Substitutions in a nanobody against an HxlR family regulator

The target is a bacterial HxlR family transcriptional regulator: MTDPSTFRSHCPTNYALEHFGDRWTLLIIRDLLFLEKQYFREFLSGEEAISTNILSDRLKKMEKDGLIAHRSDPADARRQVYLLTDKGIDLARIMVEINRWSAKHDPFTDVPPDYARRVEEDFESVIAQAVARARAKL

The starting binder is a 116-residue nanobody, numbered sequentially along its chain: QVQLVESGGGLVRTGGSLRLSCAASGSTSSGKQMKWYRQAPGLQREWIATIRSSGRVFYASSVEGRFTGSRENEETVYLYLNNLEPEDTAVYYCEVSFRGAFVPYWGQGTQVTVSS

Predicted structure:
Amino acid sequence: MTDPSTFRSHCPTNYALEHFGDRWTLLIIRDLLFLEKQYFREFLSGEEAISTNILSDRLKKMEKDGLIAHRSDPADARRQVYLLTDKGIDLARIMVEINRWSAKHDPFTDVPPDYARRVEEDFESVIAQAVARARAKL
Amino acid sequence: QVQLVESGGGLVRTGGSLRLSCAASGSTSSGKQMKWYRQAPGLQREWIATIRSSGRVFYASSVEGRFTGSRENEETVYLYLNNLEPEDTAVYYCEVSFRGAFVPYWGQGTQVTVSS
């Protein structure tokens, strides 16, 4: 059992903030879940321009929180890959909902119109595909 | 609707060079990061390079020092392949992914074959 005294409270909202209430954690989840990134250099390449120090610290914290793990690449034991745990994969629906909210309210959204239509018309399928891709890597 | 077209592949001898290009078109593809992948028969797709909207390039360790990526403009990127080896033989794909879209867009690929 993790030490519950480190959390400000066990309110479900605060539990979520303790895990991904910063500017970077959900972007790493996006990268793992939807963009099929798995290497440190891939996460570093994102347009939001995370620094190496921040990325390293966030990955360590996310592992401690049980959201991600790392291991040798099954295809090449010399490489290390990051992957979502089941706890991390459970964020898939939340991520799609956050992006739907953002696309609705941001007139400058990066979401292409054809993708926005697909999410609205086939919401459950978008989530199921992301979950399946992430689980296939376990 | 986003469309990606790769070109510049071909047959080249060991030690040779090629320039690949990727042209993206569509209503939302401008100014986004574009990525290069390759896939040899029977192998998993391998990430090669990412070119940010700013033009900064990040490379996989397997190609660093031999391959150079660049951005000409918001729709077009290049990948310069130098000192090619038979192990570089693969179909090379361009990809664009929108940060909020959850689905990357891919081209049909361009074949690079390196003869010994």

The site has two neighbouring parts. The binder's CDR1, CDR2 and nearby framework meet the target from Arg41 to Ala49, where a helix runs into a loop. CDR3 reaches the target's helical residues Phe34, Asn99 and Tyr115, and a loop carrying Asp110 and Pro112. All structures and binding effects here are model predictions, so experiments might show something different. Each step modifies the baseline, meaning the best design so far.

We begin in CDR3 with arginine 99 to serine and alanine 101 to glycine. The predicted call: better. Arg99 formed a salt bridge with the target's Asp110 and lay against its Glu47. Ser99 instead hydrogen-bonds to Asp110 through its backbone and rests on the target's Val111. Gly101 gives up alanine's contact with the target's Tyr115, while the binder's Val103 gains one with the target's Pro112. Smaller residues may let the loop settle differently, though neither can be credited alone. Both enter the baseline.

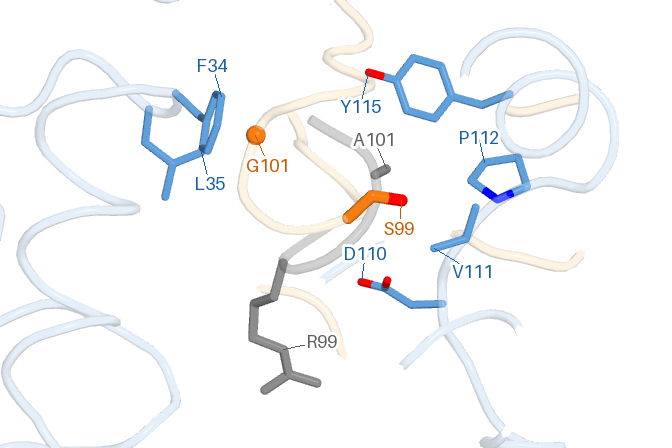
Arginine 99 to serine and alanine 101 to glycine near the target's Asp110, Val111 and Tyr115, with old side chains gray, new ones orange and target residues blue. Only one of the repeated predictions is pictured each time, with dashes for its possible hydrogen bonds; the text follows the consensus of the predictions, so the two can differ.

The binder is altered in CDR2 by serine 53 to aspartate. Its predicted grip is thereby greatly loosened. Ser53 hydrogen-bonds to the target's Glu47 through both backbone and side chain, but aspartate keeps only the backbone bond and probably repels the glutamate. The binder's Gln33 also loses Glu47, and its Lys32 loses a salt bridge to the target's Asp110. New polar contacts elsewhere do not compensate, and serine stays.

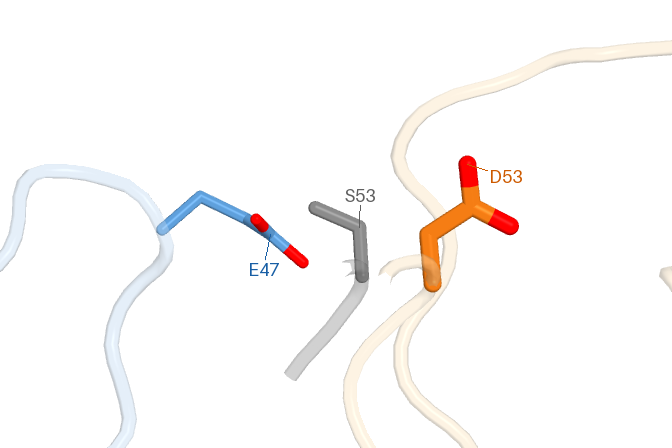
Serine 53 to aspartate beside the target's Glu47.

Consider arginine 52 to lysine in CDR2, with serine 99 to leucine. The pair sharply weakens predicted affinity, leaving no reliable binding arrangement. Arg52 hydrogen-bonds to the target's backbone at Leu44, Ser45 and Gly46. Lysine keeps the charge but lacks the broad guanidinium group that can span such partners. Leucine may also crowd position 99, so the cause is unresolved. Neither is kept.

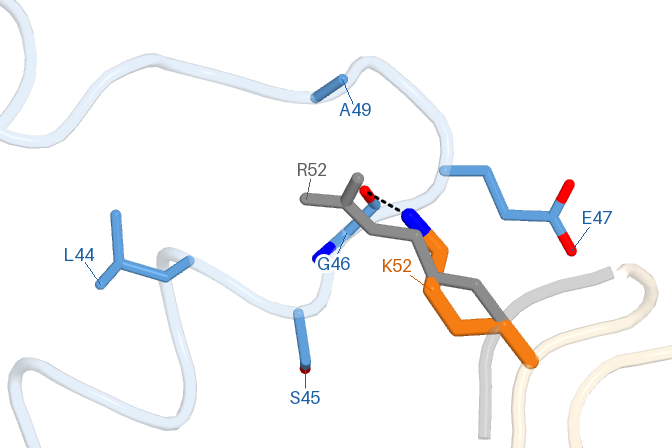
Arginine 52 to lysine by the target's Leu44 to Glu47 and Ala49.

The complex bearing phenylalanine 102 to isoleucine and proline 104 to lysine, both in CDR3, is predicted to be tighter than the baseline's. Ile102 retains hydrophobic contact with the target's Phe34 and Tyr115, exchanging Val96 and Asn99 for Val126. Pro104 had no consistent partner, whereas Lys104 forms a salt bridge with the target's Glu36 and a hydrogen bond to its Phe34 backbone. Either change could account for the gain, and both are carried forward.

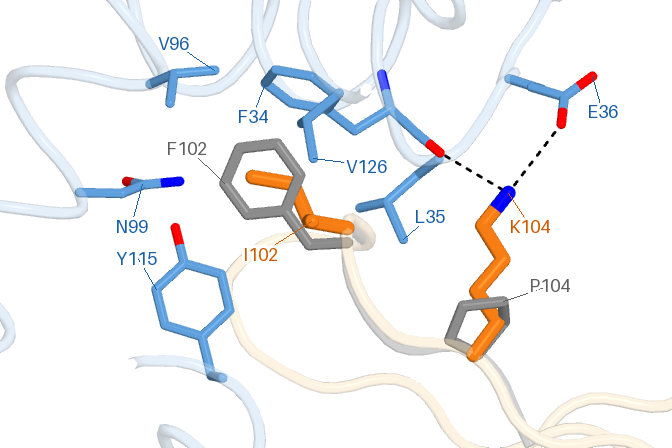
Phenylalanine 102 to isoleucine and proline 104 to lysine among the target's Phe34, Glu36, Tyr115 and Val126.

The arginine 52 to isoleucine substitution severely compromises predicted affinity. Isoleucine still touches the target's Glu47, but its side chain cannot donate hydrogen bonds, so those to the backbone of Leu44, Ser45 and Gly46 vanish. The binder's Gln33 loses Glu47 too. This single change suggests that arginine anchors CDR2 where the target's helix ends, and it remains in place.

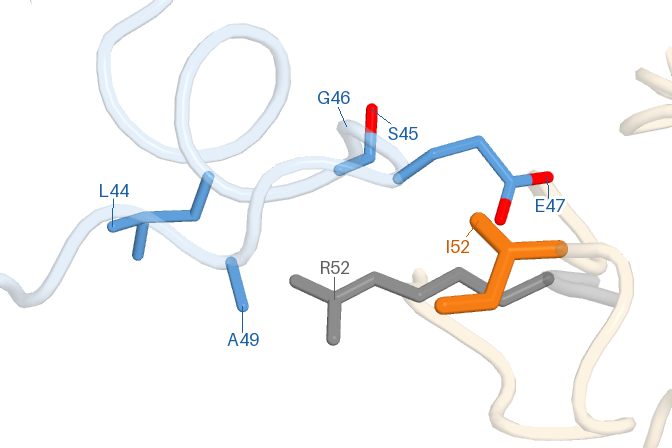
Arginine 52 to isoleucine facing the target's Leu44 to Glu47 and Ala49.

With glycine 101 to valine and isoleucine 102 to glutamine in place, the binder is expected to underperform the baseline. Val101 reaches the target's Tyr115, while Gln102 keeps Phe34 but trades Tyr115 and Val126 for a hydrogen bond to Arg133. The binder's Lys104 loses its bond to the target's Phe34 backbone. A polar amide may suit this hydrophobic patch poorly, or valine may displace the loop. The baseline stands.

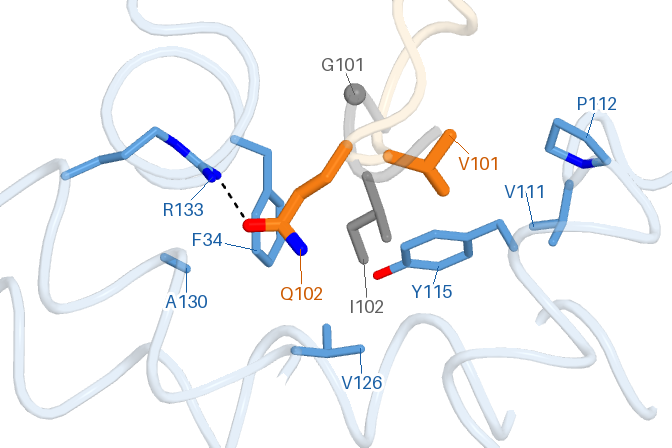
Glycine 101 to valine and isoleucine 102 to glutamine near the target's Phe34, Tyr115, Val126 and Arg133.

Next come glycine 101 to alanine and lysine 104 to arginine. The predicted call: no real difference. Alanine sits against the target's Phe34 and Leu35, which glycine only grazes. Arg104 preserves the salt bridge to the target's Glu36 and touches Leu35, but drops the bond to the Phe34 backbone. A methyl group at 101 and either positive residue at 104 seem tolerable, at least together. The baseline is unchanged.

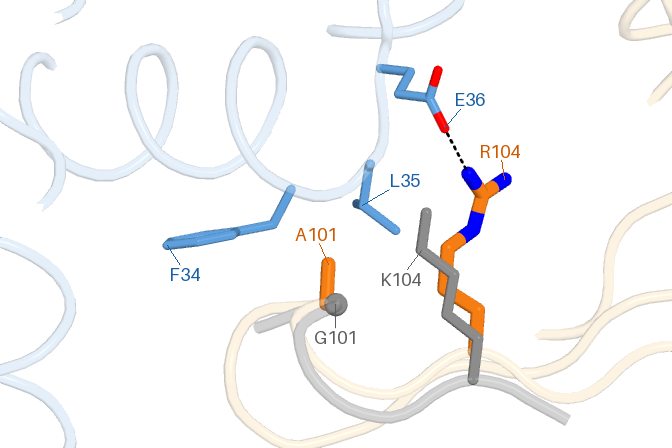
Glycine 101 to alanine and lysine 104 to arginine beside the target's Phe34, Leu35 and Glu36.

The binder is altered by phenylalanine 58 to asparagine in CDR2, and serine 99 to glutamate. Its modelled grip is drastically loosened, and no dependable pose emerges. Asparagine removes the ring that covers the target's Leu44 and Ser45, while glutamate puts a negative charge near the target's Asp110. Either could be responsible, and both are discarded.

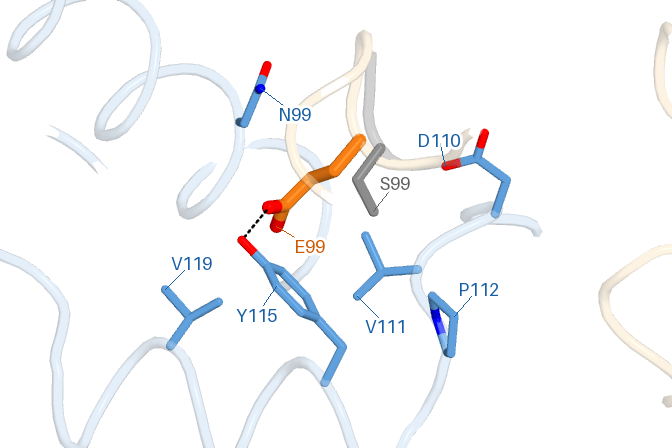
Serine 99 to glutamate near the target's Asp110, Val111 and Pro112.

Now take lysine 32 to arginine in CDR1, which leaves predicted affinity about as it is. Both residues form a salt bridge with the target's Asp110, suggesting that charge matters more here than exact shape. Lysine is retained.

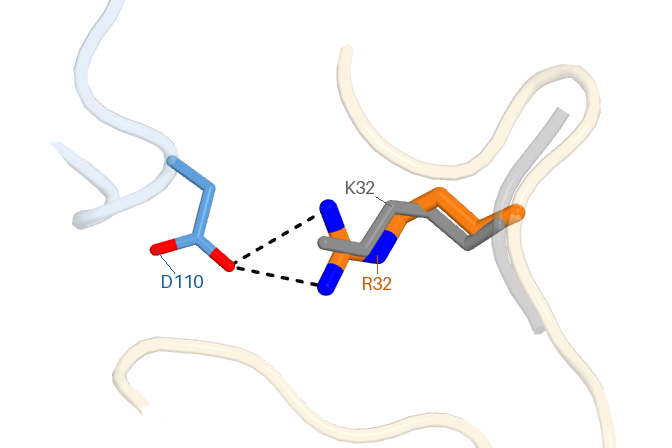
Lysine 32 to arginine opposite the target's Asp110.

The complex bearing phenylalanine 58 to leucine is predicted to be far looser than the baseline's. Leucine still meets the target's Leu44 and Ser45, although the binder's Arg52 loses contact with the target's Glu47. So small a change in contacts hardly explains the drop. Perhaps a flat ring fits this helix surface better than a branched chain does. Phenylalanine stays.

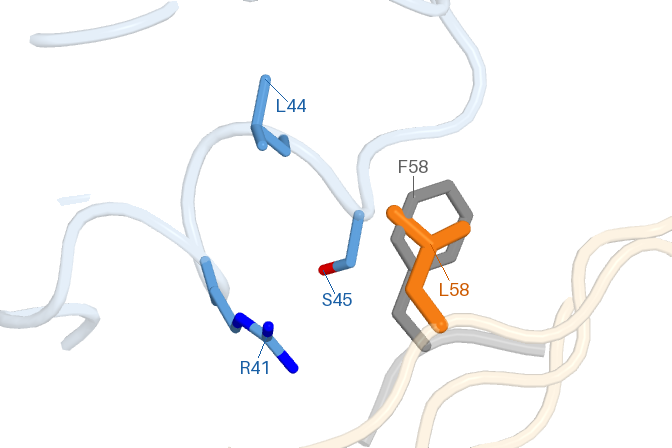
Phenylalanine 58 to leucine by the target's Arg41, Leu44 and Ser45.

The glycine 101 to serine substitution compromises computed affinity. Like glycine, serine only brushes the target's Phe34 and Leu35, and it also skims Pro112. The binder's Lys104 loses its bond to the Phe34 backbone, and its Gln33 no longer lies against the target's Glu47. Since alanine appeared tolerable, the trouble may be a hydroxyl with no partner in nonpolar surroundings. Glycine remains.

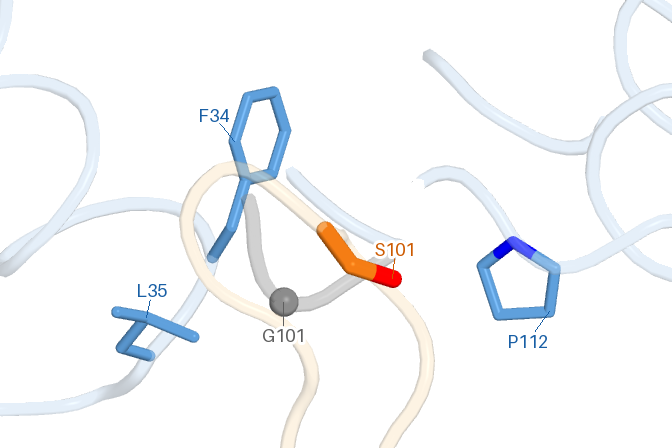
Glycine 101 to serine near the target's Phe34, Leu35 and Pro112.

With phenylalanine 58 to lysine and lysine 104 to serine in place, the binder is predicted to fall far short of the baseline. Its position on the target becomes uncertain. Lysine replaces the ring over the target's Leu44 and Ser45 with a flexible, charged chain, and serine cannot form the salt bridge to the target's Glu36. Their separate costs are unknown, and neither is adopted.

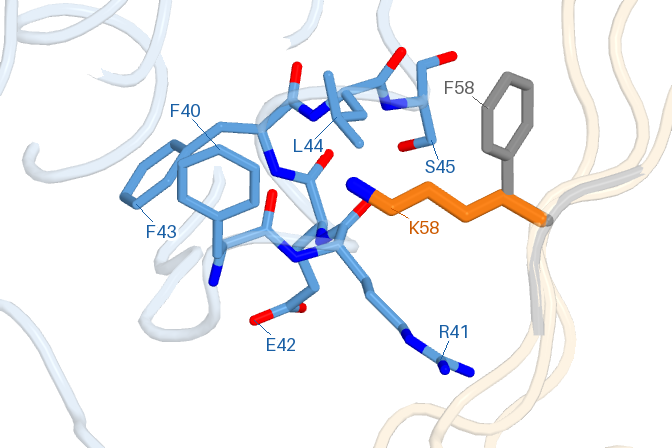
Phenylalanine 58 to lysine, laid onto the baseline's pose beside the target's Phe40 to Ser45.

The next step pairs serine 53 to aspartate with glycine 100 to alanine in CDR3. The predicted call: much worse. Ala100 makes contact with the target's Arg30, which glycine scarcely reaches, but Asp53 again forfeits the side-chain bond to the target's Glu47. Aspartate alone already produced a large drop, so we learn little about alanine beyond its failure to rescue the design. The baseline holds.

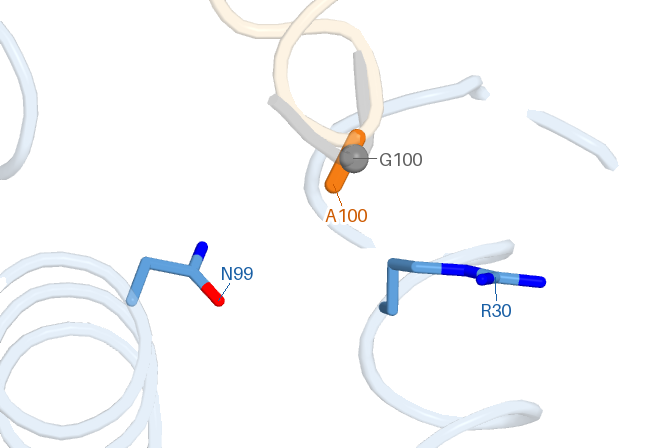
Glycine 100 to alanine near the target's Arg30 and Asn99.

The binder is altered by isoleucine 102 to valine. Its expected grip is kept much as it was. The shorter chain loses the target's Val126 but retains Phe34 and Tyr115, which suggests that these aromatic rings are the main partners. Isoleucine stays in the baseline.

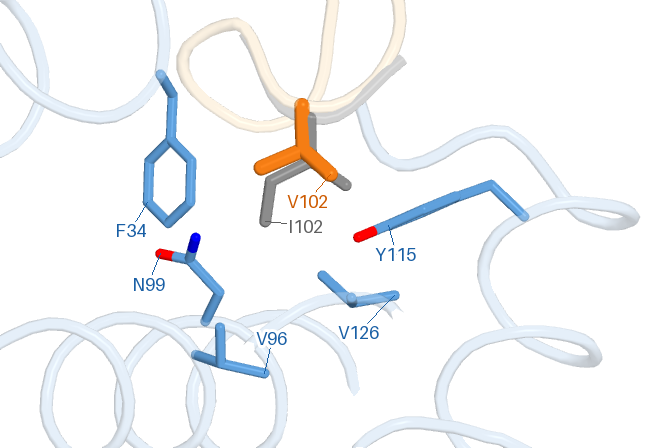
Isoleucine 102 to valine among the target's Phe34, Tyr115 and Val126.

Consider phenylalanine 58 to histidine with glycine 101 to tryptophan. The combination weakens predicted affinity. Histidine still covers the target's Leu44 and Ser45, while tryptophan finds the target's Asn99, Val111 and Val119. These contacts do not explain the loss. It is milder than with leucine at 58, hinting that a small aromatic ring partly replaces phenylalanine, though tryptophan clouds the comparison. Neither is kept.

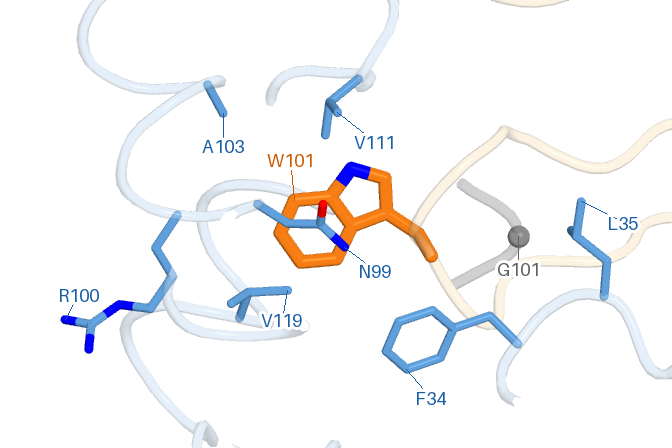
Glycine 101 to tryptophan near the target's Asn99, Val111 and Val119.

The complex bearing arginine 52 to tryptophan and phenylalanine 58 to tryptophan is predicted to be much looser, with no trustworthy pose. Tryptophan at 52 cannot reproduce arginine's bonds to the target's backbone, and at 58 it may be too large for the surface over the target's Leu44 and Ser45. The effects cannot be separated, and the baseline is retained.

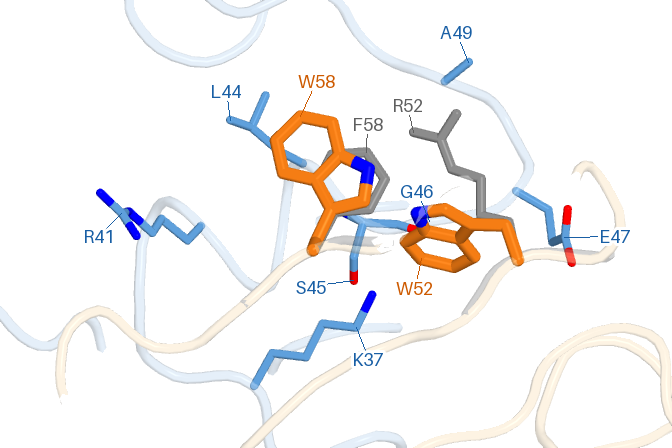
Arginine 52 and phenylalanine 58 each changed to tryptophan, laid onto the baseline's pose beside the target's Arg41 and Leu44 to Glu47.

The serine 29 to phenylalanine substitution in CDR1 boosts predicted affinity. Neither residue touches the target consistently, so contacts offer no explanation, and an effect on the loop's shape is only a guess. Phe29 joins the baseline.

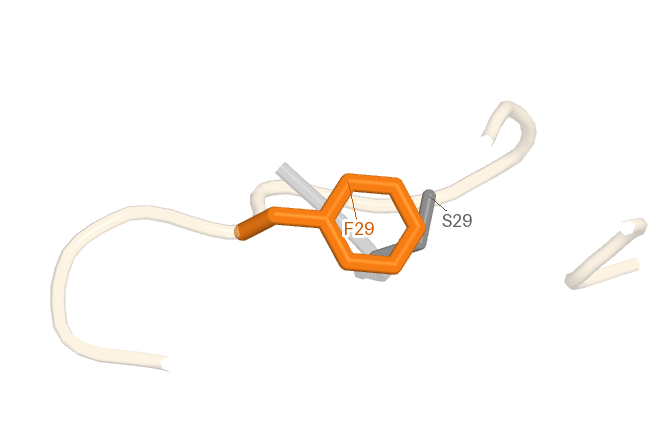
Serine 29 to phenylalanine, with no target residue close enough to be drawn.

The best design overall carries Phe29, Ser99, Gly101, Ile102 and Lys104. It is predicted to bind far better than the starting nanobody, with a confidently modelled interface.

Its sequence is: QVQLVESGGGLVRTGGSLRLSCAASGSTFSGKQMKWYRQAPGLQREWIATIRSSGRVFYASSVEGRFTGSRENEETVYLYLNNLEPEDTAVYYCEVSFSGGIVKYWGQGTQVTVSS

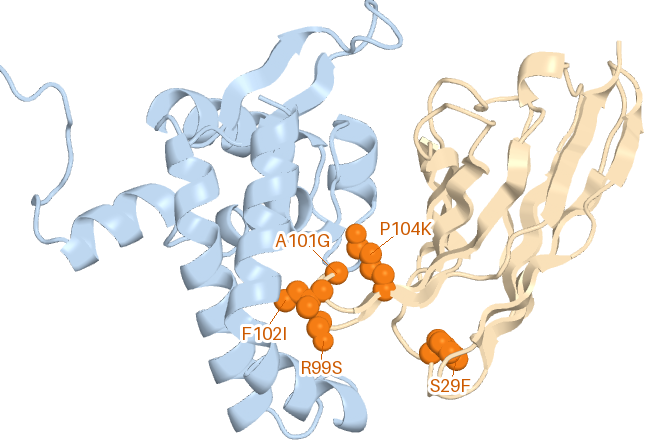
The final complex, with the target pale blue, the binder pale orange and side chains that differ from the start as orange spheres.

Against this target, the predictions favor preserving the binder's CDR2: arginine at 52 to bond with the target's Leu44 to Gly46 backbone, serine at 53 to bond with its Glu47, and phenylalanine at 58 to cover its Leu44 and Ser45. The binder's Gln33, Trp47, Thr50, Tyr59 and Glu64 support this part of the interface, but their tolerance for change is untested.

Elsewhere, the predictions favor positive side chains at binder positions 32 and 104, facing the target's Asp110 and Glu36, and isoleucine or valine at 102 against its Phe34 and Tyr115. They also favor serine at 99, glycine or possibly alanine at 101, and phenylalanine at 29, the last for reasons unknown. The clearest things to avoid are a negative charge at 53, losing arginine's hydrogen bonds at 52, an aliphatic replacement for the ring at 58, and serine at 101. Larger residues at 99 and 101 and glutamine at 102 also look unpromising, though that evidence comes only from paired substitutions.